# A nanobody against an AbrB/MazE/SpoVT family protein

The starting design is a nanobody (VHH) that sits on a short helix and nearby loops of an AbrB/MazE/SpoVT family DNA-binding domain-containing protein from the TACK group.

Target sequence: MSRVVEKRLKLRRKDEVKEGTARINPKTAEFLGITDKLEVVLAGKKRYDFNVFMSEAVPTNEVWLNSEEMRRYGIADNTTATVRRPLQRAA

Starting nanobody: QVQLVESGGGLVQPGGSLRLSCVASGFTFDPGSLAYMGWFRQAPGKEREGLSRIALTKYGITSYSDSVKGRFTISRDNAKNTVYLQMNSLKPEDTAVYYCARIVIPYNYSDEQFYWGQGTQVTVSS

Backbone model:
């Protein structure tokens, strides 16, 4: 059984990214097993889900999120967080 | 009819090498899903352990478990519908039945779906 693959990625504030969405590199999505949604996990057990749109312009070590949304969540630009496919919920 | 057929197992001395092959057939293309070929193993009395996978896309991104990273290499030959596992620096603890698998992650992040081969025995012993 494969475990859910995770990676520590840098979150970037980008005005052009729509709220509720995340931009990631197609190679990053492939490594993480992400198709259409990802989960960002921060210190203090905060978790945020985003709808994924892929872009070759995004560096493989980054996730681009909406600037205002990140500000509202209290997430500084260049914050490193755990990124993964959303976890399967128990029954 | 989906089939995965492993070959290349056998008896080898510690420090030796083996190359496993897995020929896949009968899989339907699903452009909405993300698919991989992977290698797993199961030693007696232990749980089946994931070793490596390779994505079935033009990028072919690979990943490895820590237990085999640096010693094992996954690769594929699309023309032959075949995936390989090159196993170097083999140790007695690598003794197991090795399974090829196809792993599919559907659109909308449903659970991973697995299709298994029958397995090939690898024994590392003096």
């Amino acid at each position: 059984m494969s475990r859910v693959v995770e990676k520590r990625l840098k979150l970037r504030r980008k005005d052009e990214v729509k709220e509720g969405t995340a931009r990631i590199n197609p190679k990053t999505a492939e490594f993480l097993g992400i198709t259409d949604k990802l989960e960002v996990v921060l210190a203090g057990k905060k978790r945020y889900d985003f709808n994924v749109f892929m872009s070759e312009a995004v560096p493989t070590n980054e996730v681009w999120l909406n600037s205002e949304e990140m500000r509202r969540y209290g997430i500084a630009d260049n914050t490193t967080a755990t990124v993964r496919r959303p976890l399967q919920r128990a029954a | 009819q989906v089939q995965l057929v492993e070959s290349g197992g056998g008896l080898v001395q510690p420090g030796g090498s083996l190359r496993l092959s897995c020929v896949a057939s009968g899989f339907t293309f699903d452009p909405g899903s993300l698919a991989y070929m992977g290698w797993f193993r199961q030693a007696p009395g232990k749980e089946r352990e994931g070793l490596s996978r390779i994505a079935l896309t033009k990028y072919g991104i690979t990943s490895y478990s820590d237990s085999v990273k640096g010693r094992f290499t996954i690769s594929r030959d699309n023309a032959k519908n075949t995936v390989y596992l090159q196993m170097n620096s083999l140790k007695p603890e690598d003794t197991a039945v090795y399974y090829c698998a196809r792993i599919v992650i559907p659109y909308n992040y449903s659970d991973e779906q697995f299709y298994w081969g029958q397995g090939t025995q690898v024994t590392v012993s003096s």

Residues are numbered sequentially along each chain, not by an antibody scheme. The nanobody's CDR2 loop lies against target Pro26, Lys27, Glu30 and Phe31 in the helix, and CDR1 meets Glu30 and the loop residue Gly33. CDR3 reaches the target's Gly33 to Lys37 and Arg85 to Gln88 stretches. All structures are computed, and each change in binding is a model's estimate of the interface rather than a measurement.

## CDR1 and CDR2 on the helix

I61V, in CDR2, gives a better predicted binder and becomes the running best. Like isoleucine, valine rests against target Lys27, Glu30 and Phe31 and hydrogen-bonds to Glu30 through its backbone. The shorter side chain may fit more easily, but the unchanged contacts do not explain the gain.

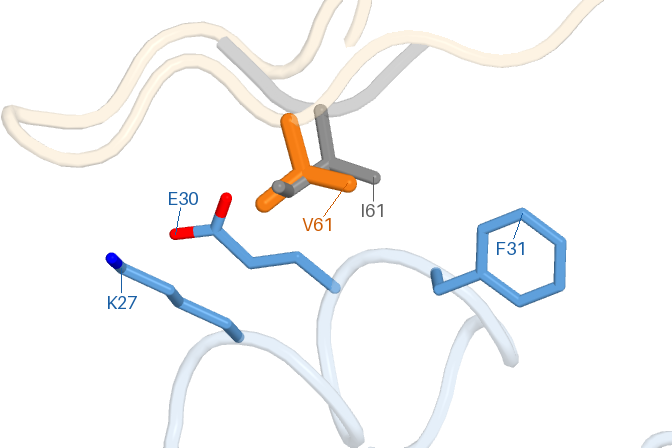
I61V is shown with the old side chain in gray, the new one in orange, and target Lys27, Glu30 and Phe31 in blue. In every panel, a dashed line is a polar contact in that particular model; the text counts only contacts that most of the models share.

Y36F, in CDR1, leaves predicted binding about the same and is not kept. Removing the hydroxyl costs a hydrogen bond to the backbone of target Glu30, but the phenylalanine ring lies against that residue, which may compensate.

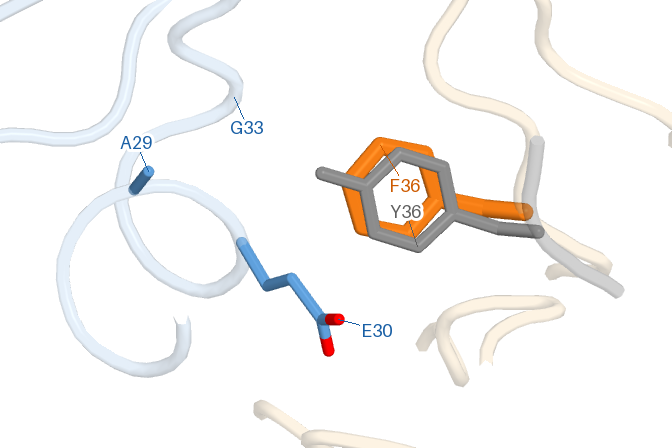
Y36F is shown beside target Ala29, Glu30 and Gly33.

With A55Q, in CDR2, predicted binding is far weaker. Alanine sits against target Glu30, whereas the glutamine variant cannot be placed reliably on the target. The longer side chain probably lacks room beside the helix.

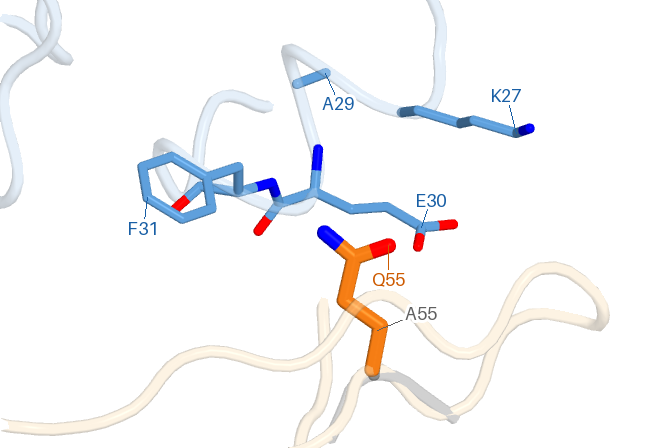
A55Q is laid onto the earlier design's pose, with target Lys27, Ala29, Glu30 and Phe31.

A55K makes a far poorer predicted binder as well. Lysine might seem a natural partner for the acidic target Glu30 that alanine touches, yet no dependable complex emerges. An opposite charge apparently cannot make up for the added length.

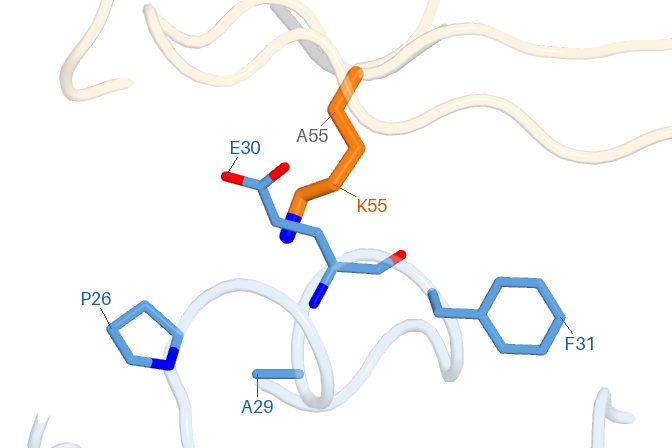
A55K is superimposed on the earlier pose, near target Pro26, Ala29, Glu30 and Phe31.

V61M weakens predicted binding. Methionine keeps valine's contacts with target Lys27 and Glu30 but loses Phe31, suggesting that a long, flexible chain fits this spot less well than a compact, branched one. A new hydrogen bond from the backbone of binder Tyr107 to target Thr35 does not rescue the variant.

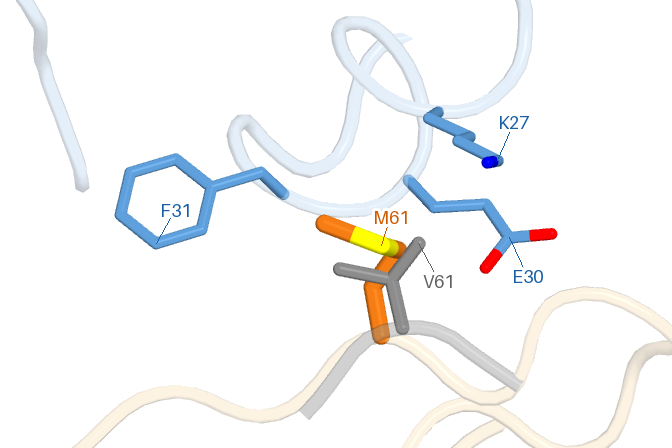
V61M appears with target Lys27, Glu30 and Phe31.

## CDR3 on the loops, CDR2 on the helix

Y109F, in CDR3, is an about equally good predicted binder, and the running best stays. Tyrosine lies against target Ile34, Thr35, Lys37, Arg85, Pro86 and Arg89 and hydrogen-bonds to the backbones of Thr35 and Lys37. Phenylalanine only grazes Thr35, and the contacts do not explain why so much can be lost without cost.

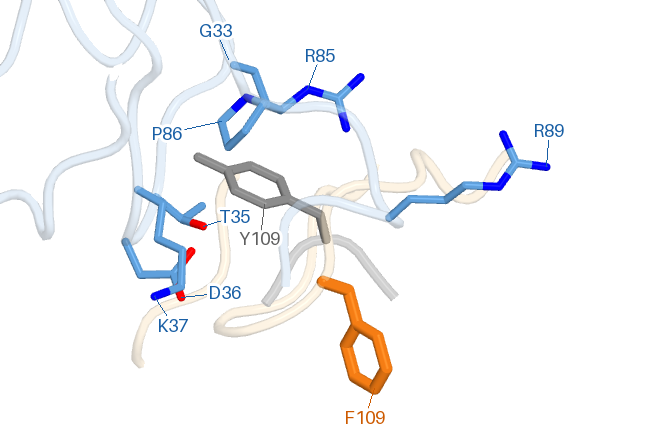
Y109F is shown with target residues including Thr35, Lys37, Arg85, Pro86 and Arg89.

Y59L, in CDR2, makes predicted binding far weaker. Tyrosine spans target Pro26, Lys27, Glu30 and Glu56, hydrogen-bonding to the last, while the leucine variant has no reliable placement. Leucine lacks both the flat ring and the hydroxyl, and either may be needed to bridge the helix and the Glu56 loop.

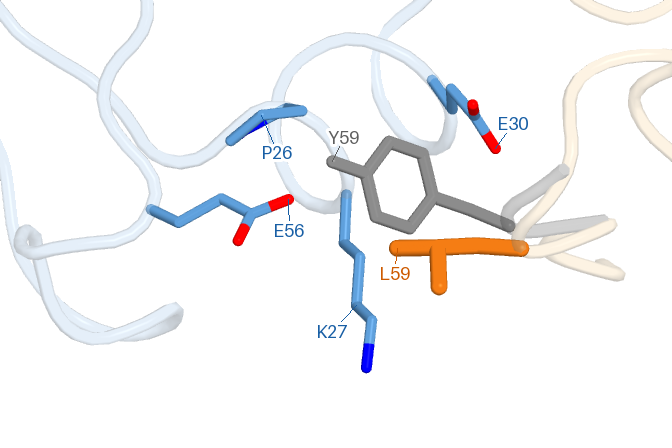
Y59L is laid onto the earlier pose, with target Pro26, Lys27, Glu30 and Glu56.

After S110D, in CDR3, predicted binding is essentially unchanged, so serine stays. Serine only brushes target Ala91, whereas aspartate hydrogen-bonds to target Arg85. That bond uses the binder's backbone rather than the new charge, and brings no evident benefit.

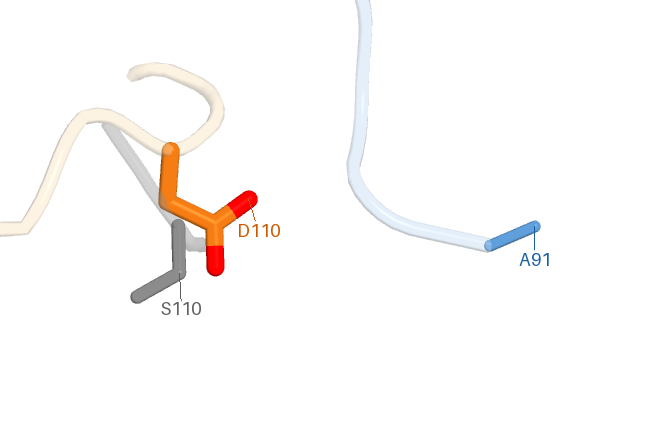
S110D appears near target Ala91.

Y109I yields a comparable predicted binder and is not adopted. Isoleucine makes no lasting contact in place of tyrosine's spread over the target loops around Thr35 and Pro86. In this running best, the interface seems to depend little on the tyrosine.

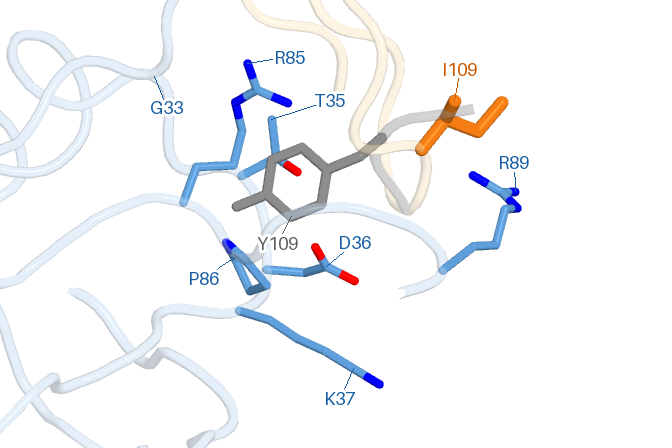
Y109I is drawn with target residues including Thr35, Lys37, Arg85 and Pro86.

A55L is a far poorer predicted binder. Where alanine fits against target Glu30, leucine leaves the model without a trustworthy complex. Polar, charged and hydrophobic replacements now share this result, which points to size as the likely cause.

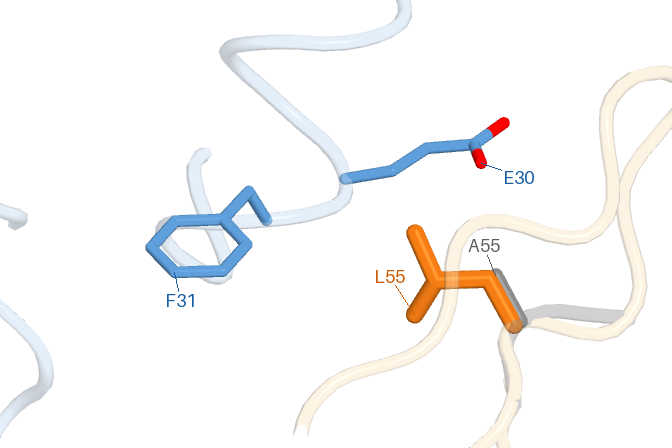
A55L is overlaid on the earlier pose, beside target Glu30 and Phe31.

With N108S, in CDR3, predicted binding is stronger, and the substitution joins I61V in the running best. Asparagine only skims target Thr35, Asp36, Arg89 and Ala90. Serine hydrogen-bonds through its backbone to Thr35 and Asp36, and through its hydroxyl to Asp36 and the backbone of Lys37, against which it also rests. Binder Tyr109 gains a hydrogen bond to target Asp49. The shorter side chain probably lets CDR3 settle close enough to pair these polar groups.

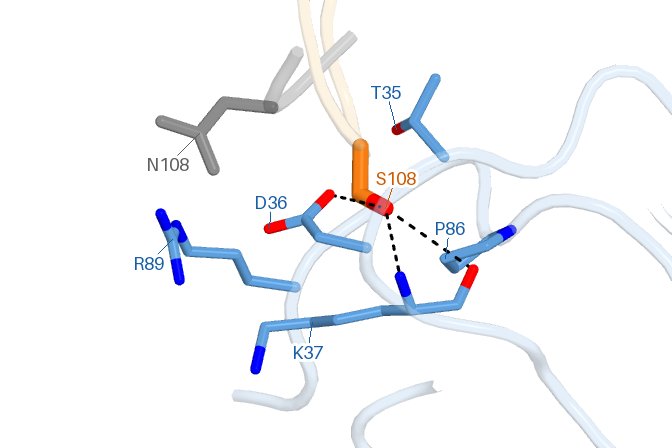
N108S is shown with target Thr35, Asp36, Lys37, Pro86 and Arg89.

## Along the target from Lys27 to Lys37

Y107W, in CDR3, gives a poorer predicted binder. Tyrosine lightly touches target Thr35, Asp36 and Arg85, while tryptophan presses against Thr35 and Asp36. Binder Ser108 meanwhile loses its hydrogen bonds to Asp36 and Lys37, so the larger ring seems to gain contact at its neighbor's expense.

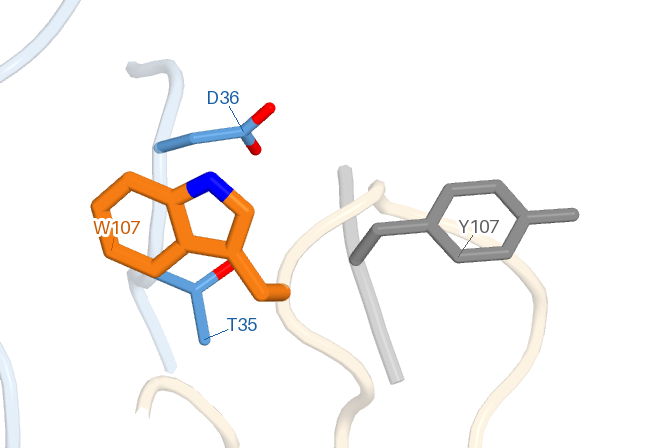
Y107W appears beside target Thr35 and Asp36.

V61Q, in CDR2, leaves predicted binding far weaker. Like methionine, glutamine retains target Lys27 and Glu30 but gives up Phe31; binder Tyr109 also loses touch with target Gln88. A polar amide is presumably a poor substitute for valine's hydrocarbon beside an aromatic ring.

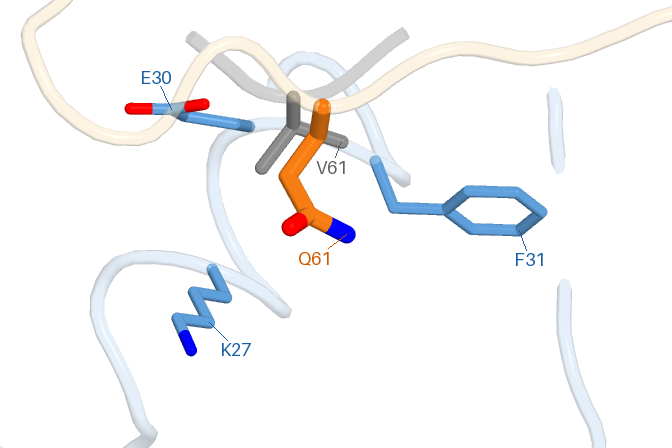
V61Q is drawn with target Lys27, Glu30 and Phe31.

Y109T is a far poorer predicted binder. In the running best, tyrosine lies against target Lys37 and Pro86 through Arg89 and hydrogen-bonds to Asp49. Threonine offers only a backbone hydrogen bond to target Thr35, and the nanobody shifts. Binder Leu34 and Tyr107 move against Thr35, but Tyr59 leaves target Glu56, Ile105 leaves Arg85, and Ser108 loses its backbone bond to Asp36. The tyrosine may matter more once Ser108 is present, although the substitutions tolerated earlier are different ones.

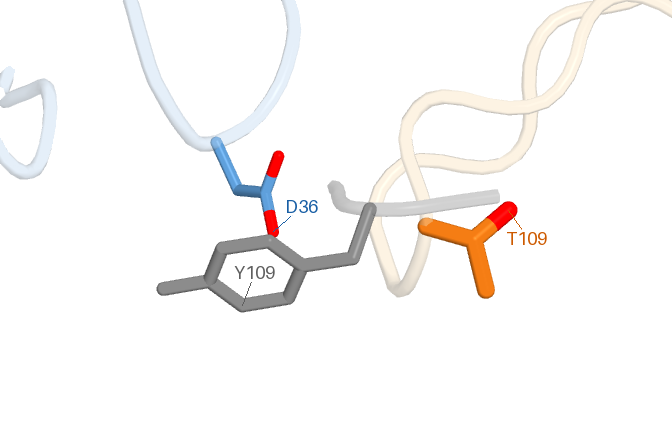
Y109T is shown near target Asp36, with the old binder laid onto the new pose.

With Y109R, predicted binding is weaker. Arginine merely grazes target Thr35 and does not take over tyrosine's bond to the acidic Asp49. Binder Ser108 loses its side-chain bonds to target Asp36 and Lys37, and a salt bridge gained between binder Glu112 and target Arg85 appears insufficient to compensate. In this background, the ring may help hold the neighboring serine in place.

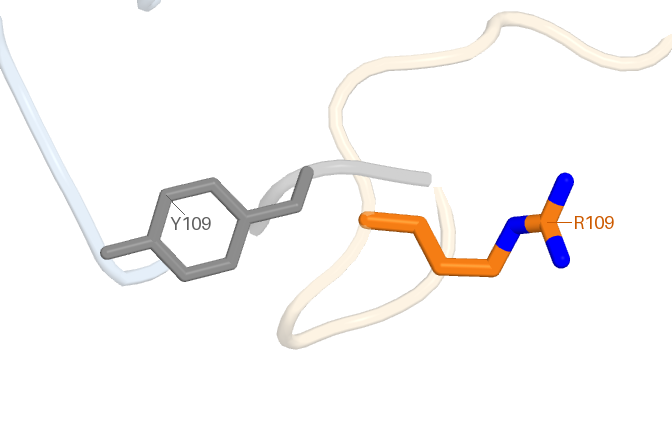
Y109R is shown with the old binder laid onto the new pose and no target residue close enough to draw.

## CDR1 and CDR2 around the end of the helix

L34Y, in CDR1, produces a poorer predicted binder. Leucine nestles against target Glu30 and Gly33, where the helix gives way to a loop, while tyrosine meets Thr35 instead. The longer, more rigid side chain may not fit the space that leucine occupies.

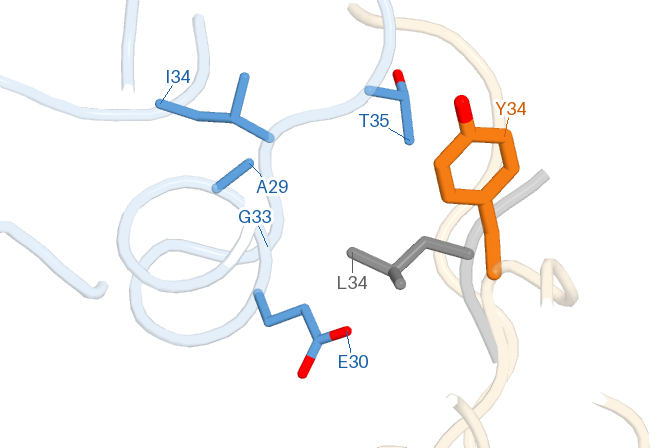
L34Y appears with target Ala29, Glu30, Gly33, Ile34 and Thr35.

A55G strengthens predicted binding and is carried into the running best. Without alanine's methyl group, the position hardly reaches target Glu30. Binder Tyr36 now lies against that glutamate, while binder Leu34 and Tyr59 no longer do. Extra room or backbone flexibility may let the loops settle differently around it, consistent with the cost of every larger residue tried here.

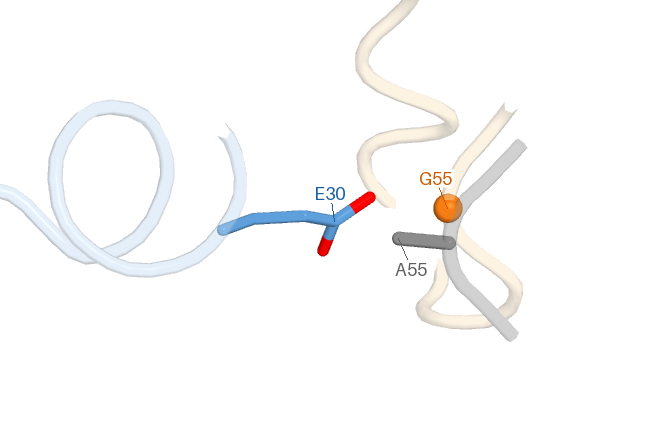
A55G is shown beside target Glu30.

T62S, in CDR2, makes little difference to predicted binding and is not kept. Threonine and serine both make only glancing contact with target Phe31, so the lost methyl group probably contributes little.

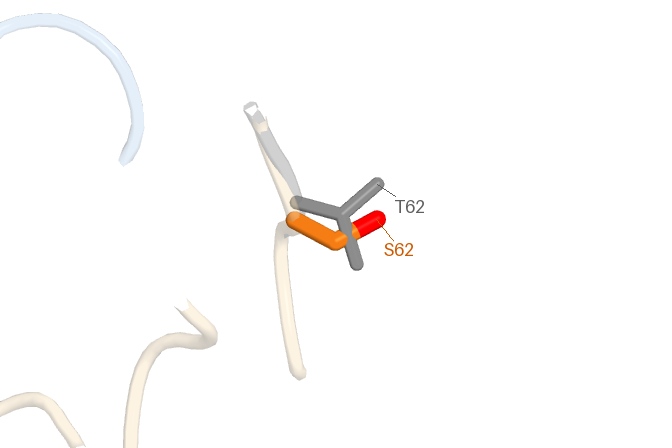
T62S is shown with no target residue near enough to draw.

## What the target wants from a binder

The best design overall combines I61V, N108S and A55G. It is a far better predicted binder than the start, and its interface is modelled with confidence.

Final nanobody: QVQLVESGGGLVQPGGSLRLSCVASGFTFDPGSLAYMGWFRQAPGKEREGLSRIGLTKYGVTSYSDSVKGRFTISRDNAKNTVYLQMNSLKPEDTAVYYCARIVIPYSYSDEQFYWGQGTQVTVSS

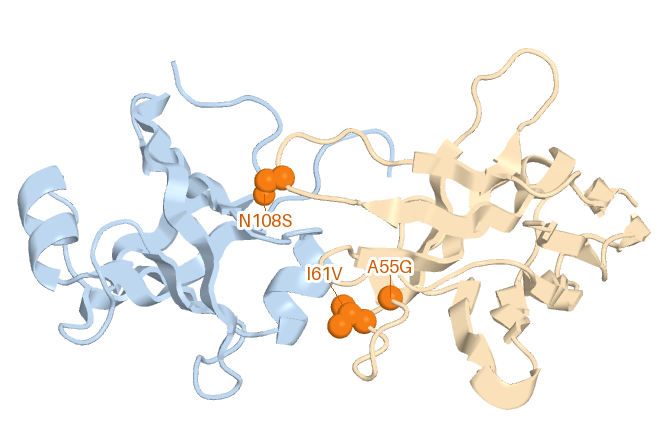
The whole final complex shows the target in pale blue, the binder in pale orange, and the substitutions I61V, N108S and A55G as orange spheres.

At the target helix, the predictions favor small residues around Glu30 and Phe31. Binder position 55 does best as glycine, and anything tried that is larger than alanine fares much worse, even with a complementary charge. Position 61 favors a compact hydrophobic side chain that reaches Phe31, with valine ahead of isoleucine, methionine and glutamine. Tyrosine is preferred to leucine at 59, where it links the helix to target Glu56, and leucine to tyrosine at 34.

At the target loops, the predictions favor a small hydrogen-bonding residue, serine, at binder position 108, facing Thr35, Asp36 and Lys37. Alongside it they favor keeping Tyr109 against target Lys37 and the Pro86 loop. Tryptophan at 107 and threonine or arginine at 109 are best avoided, as each comes with lost Ser108 hydrogen bonds and weaker predicted binding. Binder positions 36, 62 and 110 tolerate the substitutions tried, without gaining from them.